Student: The target is the YozE SAM-like domain-containing protein from Vagococcus: MRSFYDYILSQRQARIDTARSRLCEAIAQDSQFPKHDSSYHRISSYLEDYGDYVETMDVFDLLWEDYLIATKQTDSKY

The starting nanobody is: DVQLQESGGGLVQAGGSLRLSCAASGSVSNFHYMGWWRQAPGKEREFVARIYNSGGTSLADSVKGRFTISIDSAENTLALQMNRLKPEDTAVYYCFAVLELLYWGQGTQVTVSS

Folding the sequences together gives this model.
């Protein structure tokens, strides 16, 4: 299963200036980011504590939902 | 184990109101957040509203001032109050919850006639 960090790397759009693309680029350039973690709690806590570059957590949550869908971490038949 | 079931959809005239409900069969106290998204035919999924376990909320710009999201802990339900409805709000509305997975319900149709 792809990590959230690996998903973010796939979503970089350096020529696009949106809140989404700015967060993807900032995460990609954060050398201290927990690159192998897939826990929402730990990643969201990291961003709240050390993510000076995060404009709003709304953008992170939208990316997180996209990540879960893209990697099929969904309740598939209920 | 989280199971979600939406209700409250229907046909309403523009300017009217509807209240959607989402019954959860698992414990809502363990989720990171719950919310609503909607999808009209031929369009991408659209975020509507989110409520965190802490009680904080977030709404899409297109619905701010018109929609309110809330949790009734005693009933173990999520609600979306939709006021001043517009034809553009016509969609299937899905309740969702985020724990280790993204859980979502079957959806409820909201149709706003002019």
């Amino acid at each position: 299963m792809r990590s959230f960090y690996d998903y973010i790397l796939s979503q970089r759009q350096a020529r696009i200036d949106t809140a989404r693309s700015r967060l993807c680029e900032a995460i990609a350039q954060d050398s201290q980011f927990p690159k192998h973690d897939s826990s929402y709690h730990r990643i969201s806590s990291y961003l709240e504590d050390y993510g000076d570059y995060v404009e709003t957590m709304d953008v992170f949550d939208l990316l997180w939902e996209d990540y879960l869908i893209a990697t099929k971490q969904t309740d598939s038949k209920y | 184990d989280v199971q979600l079931q939406e209700s409250g959809g229907g046909l309403v005239q523009a300017g009217g109101s509807l209240r959607l409900s989402c019954a959860a069969s698992g414990s809502v106290s363990n989720f990171h957040y719950m919310g609503w998204w909607r999808q009209a035919p031929g369009k991408e999924r659209e975020f509507v509203a989110r409520i965190y376990n802490s009680g904080g909320t977030s709404l899409a710009d297109s619905v701010k001032g018109r929609f309110t999201i809330s949790i009734d802990s005693a009933e173990n339900t999520l609600a979306l109050q939709m006021n001043r409805l517009k034809p553009e709000d016509t969609a299937v509305y899905y309740c969702f919850a985020v724990l280790e997975l993204l859980y979502w319900g079957q959806g409820t149709q909201v149709t706003v006639s002019s």

Tutor: Every structure and outcome here is a computed prediction, untested by experiment.

Student: Numbering each chain sequentially, the first round makes G56S+Y103T in the binder. G56 in CDR2 has no stable contact, while Y103 in CDR3 rests against target D75. What happens?

Tutor: Predicted affinity rises, and this becomes the current lead. S56 makes no stable contact either, but T103 hydrogen-bonds to the backbone of D75. Binder L101 replaces L102 against target T74, and binder W104 meets target Y78. The new hydrogen bond may help, though neither mutation is tested alone.

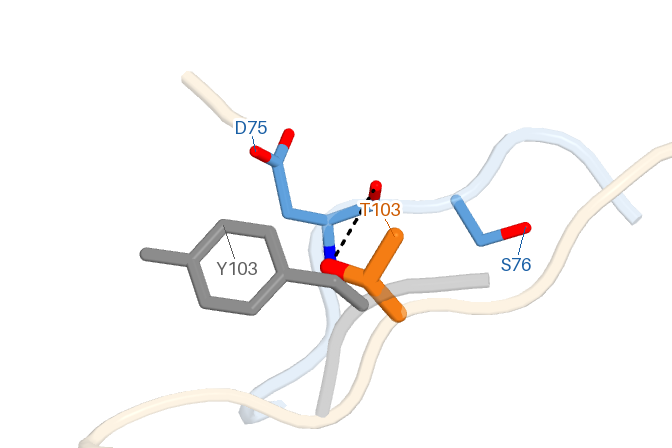
Y103T beside target D75 and S76, with the old side chain gray, the new one orange and target residues blue. Throughout, dashed lines are the polar contacts of just the one model drawn; the text counts only contacts that most of the models share.

Student: Binder Y52 in CDR2 lies against target D61 and hydrogen-bonds to it. How does Y52N fare?

Tutor: It ranks far lower than the current lead. N52 has no lasting contact, although binder Y33 gains a hydrogen bond to the D61 backbone. Asparagine is probably too short to replace the ring and its hydroxyl.

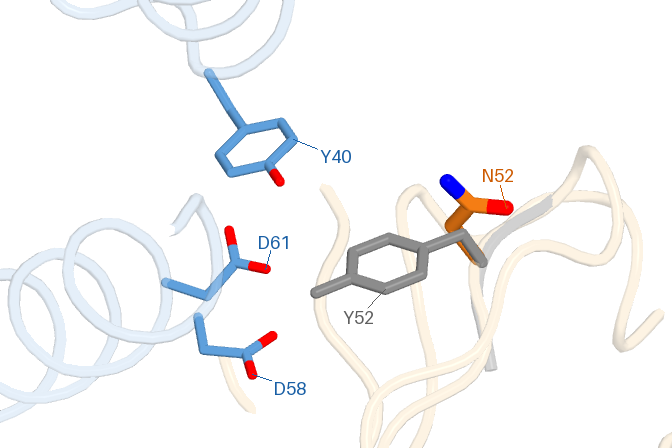
Y52N with target Y40, D58 and D61.

Student: What about L102A? This CDR3 leucine sits against target L68 and I69, and its backbone hydrogen-bonds to those of target Q73 and D75.

Tutor: Predicted affinity falls sharply, and the binder has no reliable placement. Alanine can still make backbone hydrogen bonds, so the likely loss is leucine's hydrophobic packing against the target helix.

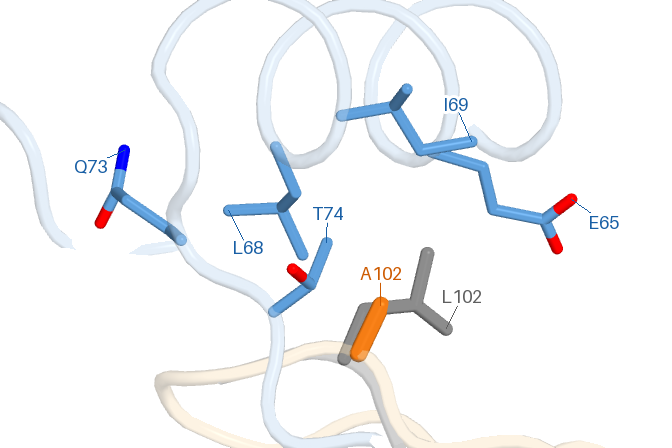
L102A with target E65, L68, I69, Q73 and T74.

Student: In CDR1, Y33 touches target Y40, D61 and E65, with a hydrogen bond to E65. What does Y33R do?

Tutor: It comes out far behind in the prediction, with no dependable pose. Arginine might seem suited to two acidic neighbours, but charge apparently cannot replace the fit of the aromatic ring.

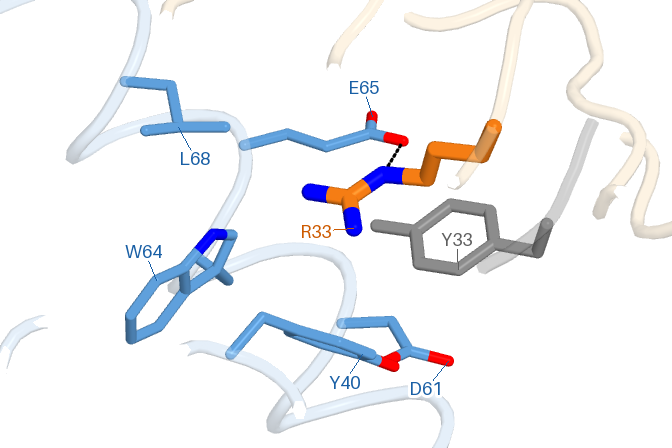
Y33R with target Y40, D61, W64, E65 and L68.

Student: L102G returns to the binder leucine lying on target L68 and I69. How does it rank?

Tutor: Far lower, and the binding arrangement is uncertain. Glycine removes the side chain altogether and may also loosen the backbone that pairs with the target loop.

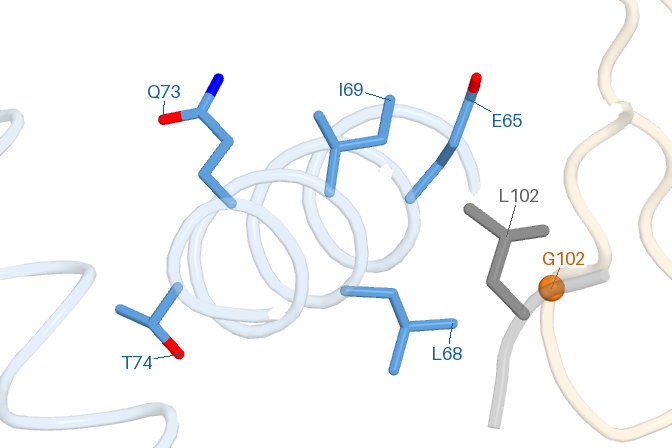
L102G with target E65, L68, I69, Q73 and T74.

Student: R50 in CDR2 touches target D61 and L62 and forms a salt bridge with E65. What follows from R50A?

Tutor: Predicted affinity is lower. A50 holds no stable contact, while binder Y33 gains a hydrogen bond to the D61 backbone and binder L102 reaches E65. These presumably fail to offset losing a positive charge beside an acidic surface.

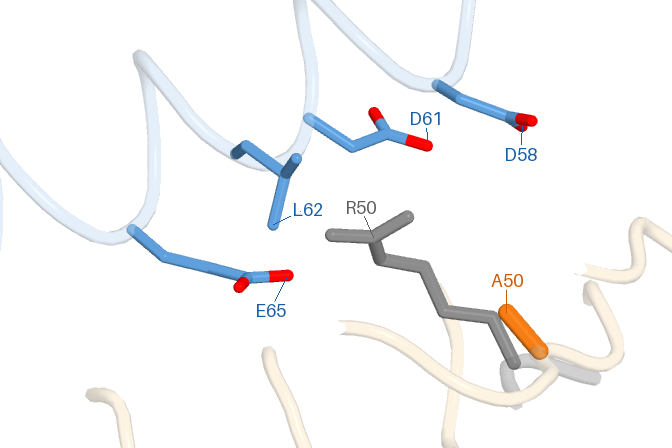
R50A with target D58, D61, L62 and E65.

Student: And Y33R+V98I? Binder Y33 contacts target Y40, D61 and E65, while V98 in CDR3 only grazes target W64, E65 and L68.

Tutor: The pair ranks far lower and cannot be placed with confidence. Y33R did that alone, so it could account for the result, leaving the effect of isoleucine unknown.

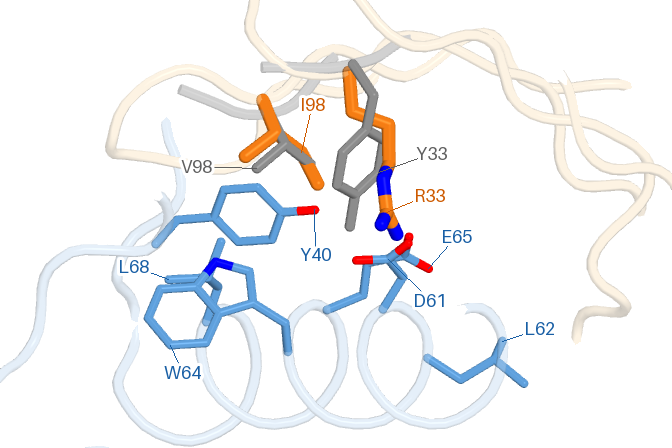
Y33R+V98I laid onto the earlier design's pose, with target Y40, D61, L62, W64, E65 and L68.

Student: Next is R50K, again changing the arginine that bridges to target E65 and touches D61 and L62. What is the result?

Tutor: It comes out ahead in the prediction and joins G56S+Y103T in the current lead. K50 forms salt bridges with target D58 and D61. Binder Y33 gains a hydrogen bond to the D61 backbone and binder T103 settles against target D75, while binder W37 and F47 lose their packing against target E65 and L62, respectively. The shorter lysine seems to place its charge well between the two aspartates.

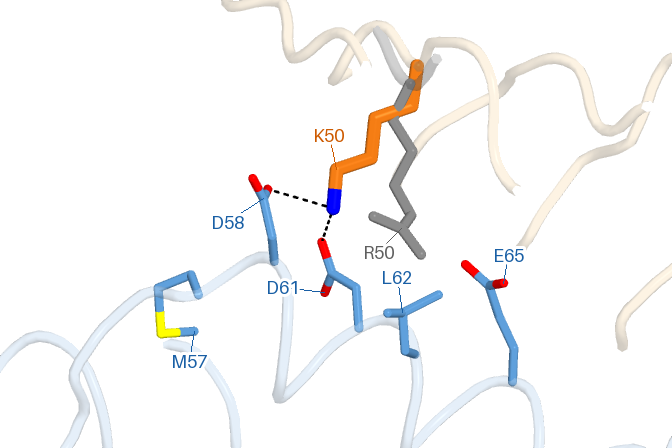
R50K with target M57, D58, D61, L62 and E65.

Student: Binder V98 only brushes target W64, E65 and L68. Does V98A matter?

Tutor: Predicted affinity falls. A98 has no persistent contact, and binder W104 loses a hydrogen bond to target S76, though binder L102 gains contact with E65. Valine may fill space that supports the shape of CDR3.

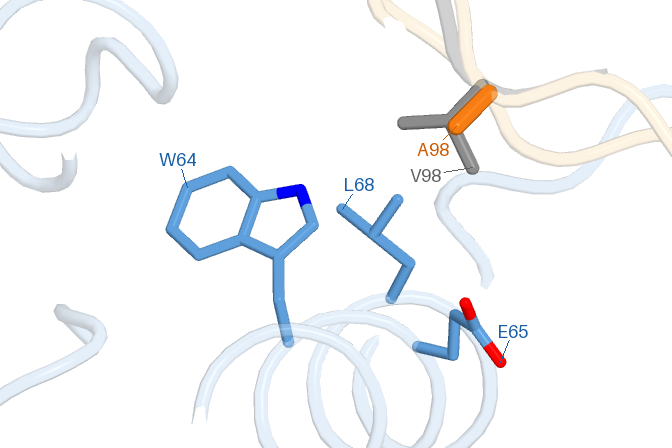
V98A with target W64, E65 and L68.

Student: N53 in CDR2 has no regular partner on the target. What about N53S?

Tutor: It ranks higher, so the current lead now carries S53. Serine has no regular partner either, and the contacts do not explain the gain.

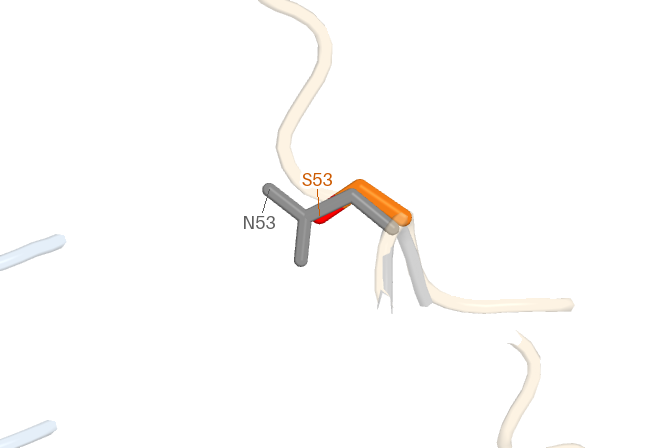
N53S, with no target residue close enough to be drawn.

Student: Binder K50 bridges to target D58 and D61, and binder S58 in CDR2 hydrogen-bonds to target D58. How does K50R+S58H do?

Tutor: It comes out behind in the prediction. R50 forms salt bridges with target D58 and E65 and touches D61. H58 both touches and hydrogen-bonds to target D58, and binder F47 regains target L62. More contacts need not mean a better design. The earlier preference for lysine suggests that arginine contributes to the drop, but histidine's effect is not isolated.

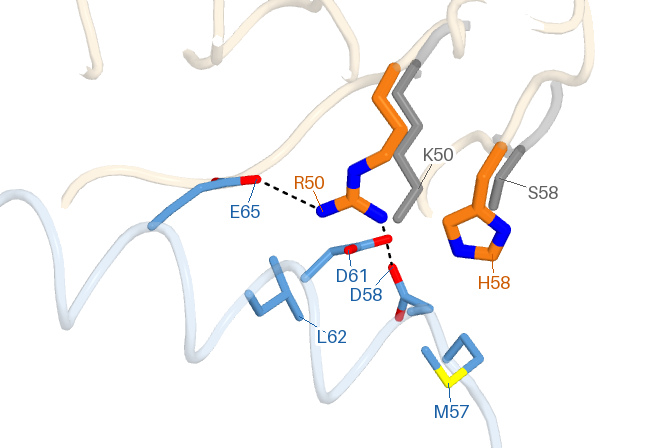
K50R+S58H with target M57, D58, D61, L62 and E65.

Student: F96 in CDR3 leans against target E65. What happens with F96D?

Tutor: Predicted affinity is much lower. D96 puts a negative charge near E65, binder W37 loses its hydrogen bond to that glutamate, and binder R45 loses its salt bridge to target D66. Repulsion and the missing ring probably unsettle this whole patch.

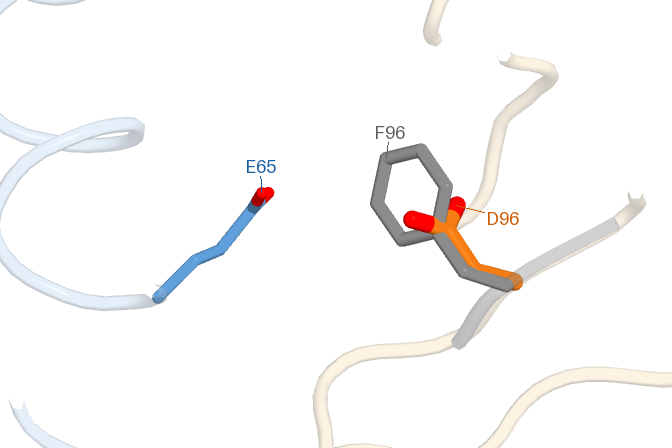
F96D with target E65.

Student: K50N+F96L changes both the lysine paired with target D58 and D61 and the ring against target E65. Where does it land?

Tutor: Far behind in the prediction, without a trustworthy pose. Asparagine lacks the charge and leucine lacks the flat aromatic face, so either or both could be responsible.

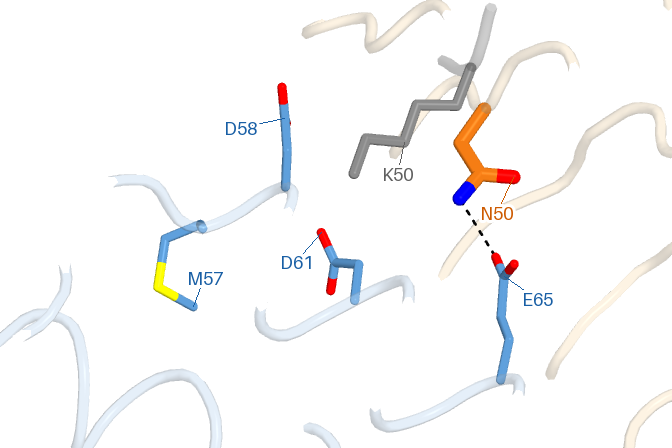
K50N with target M57, D58, D61 and E65.

Student: What does V98T do to the light contact with target W64, E65 and L68?

Tutor: Predicted affinity falls steeply, and T98 keeps no stable contact. Threonine is about the size of valine, so a hydroxyl may be costly in a partly buried spot. The contacts alone do not explain so large a drop.

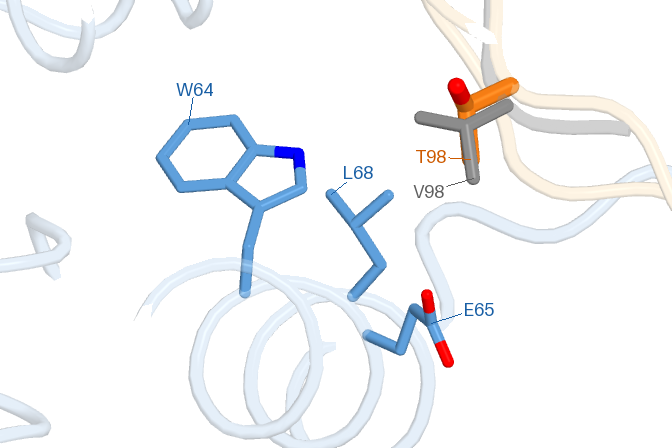
V98T with target W64, E65 and L68.

Student: Y52K replaces the tyrosine that touches and hydrogen-bonds to target D61. How does that compare?

Tutor: It ranks lower than the current lead, even though K52 makes a salt bridge with D61 and a hydrogen bond to target Y40. Lysine has the reach that asparagine lacks, but both results suggest that the ring's packing matters.

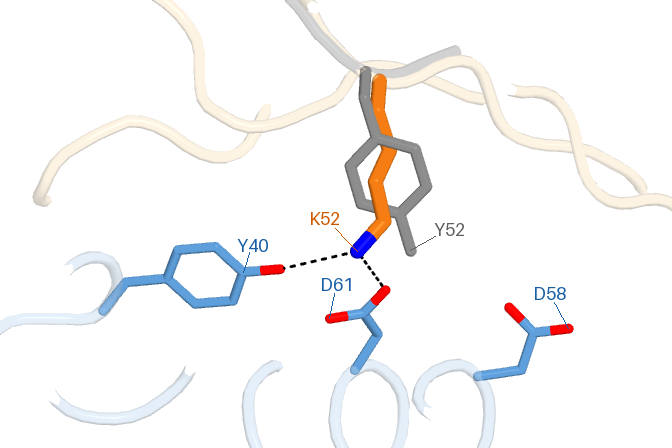
Y52K with target Y40, D58 and D61.

Student: H32 in CDR1 rests on target Y40 and H41. What about H32Y?

Tutor: Predicted affinity is essentially unchanged, and the current lead keeps histidine. Y32 touches the same residues, so either ring appears to serve.

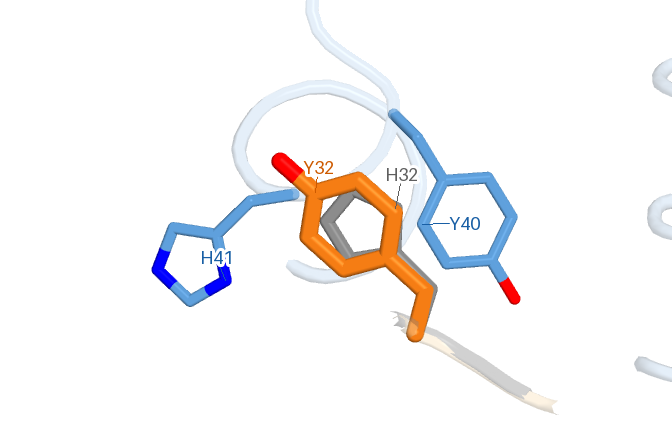
H32Y with target Y40 and H41.

Student: Binder L102 now contacts target L68, I69 and T74, with backbone hydrogen bonds to Q73 and D75. How does L102P fare?

Tutor: It ranks far lower, and no convincing complex emerges. Proline lacks a backbone NH and leucine's reach, so it probably disrupts both the backbone pairing and the packing.

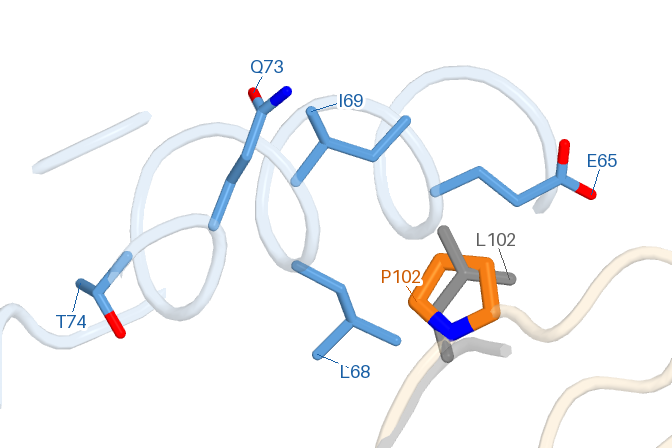
L102P with target E65, L68, I69, Q73 and T74.

Student: Which design is best overall?

Tutor: The one carrying R50K+N53S+G56S+Y103T, which ranks far higher than the start and has a confidently predicted interface: DVQLQESGGGLVQAGGSLRLSCAASGSVSNFHYMGWWRQAPGKEREFVAKIYSSGSTSLADSVKGRFTISIDSAENTLALQMNRLKPEDTAVYYCFAVLELLTWGQGTQVTVSS

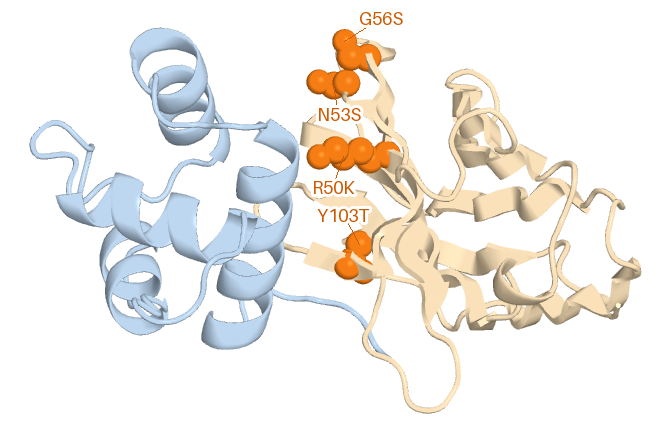
The final complex, with the target pale blue, the binder pale orange and side chains that differ from the start as orange spheres.

Student: So what does this target want from a binder?

Tutor: Along the target's acidic helix, the predictions favor a well-placed positive charge among aromatic rings. That means lysine at binder position 50 for target D58 and D61, tyrosines at 33 and 52 for packing and hydrogen bonds, and phenylalanine at 96 against target E65. Framework W37 and R45 add polar contacts to target E65 and D66, though neither is varied.

In CDR3, they favor leucine at 102, covering target L68 and I69 while its backbone pairs with the target loop, and valine at 98 despite its light contact. Binder L101, W104 and Q106 extend the interface along that loop. Binder S53 is favored for unclear reasons, S56 and T103 are supported only as a pair, and position 32 accepts histidine or tyrosine.

The predictions argue against shrinking L102 or making it proline, trading either interface tyrosine for a positive charge, shortening Y52, removing the charge at 50, making V98 smaller or polar, and placing an acid beside target E65.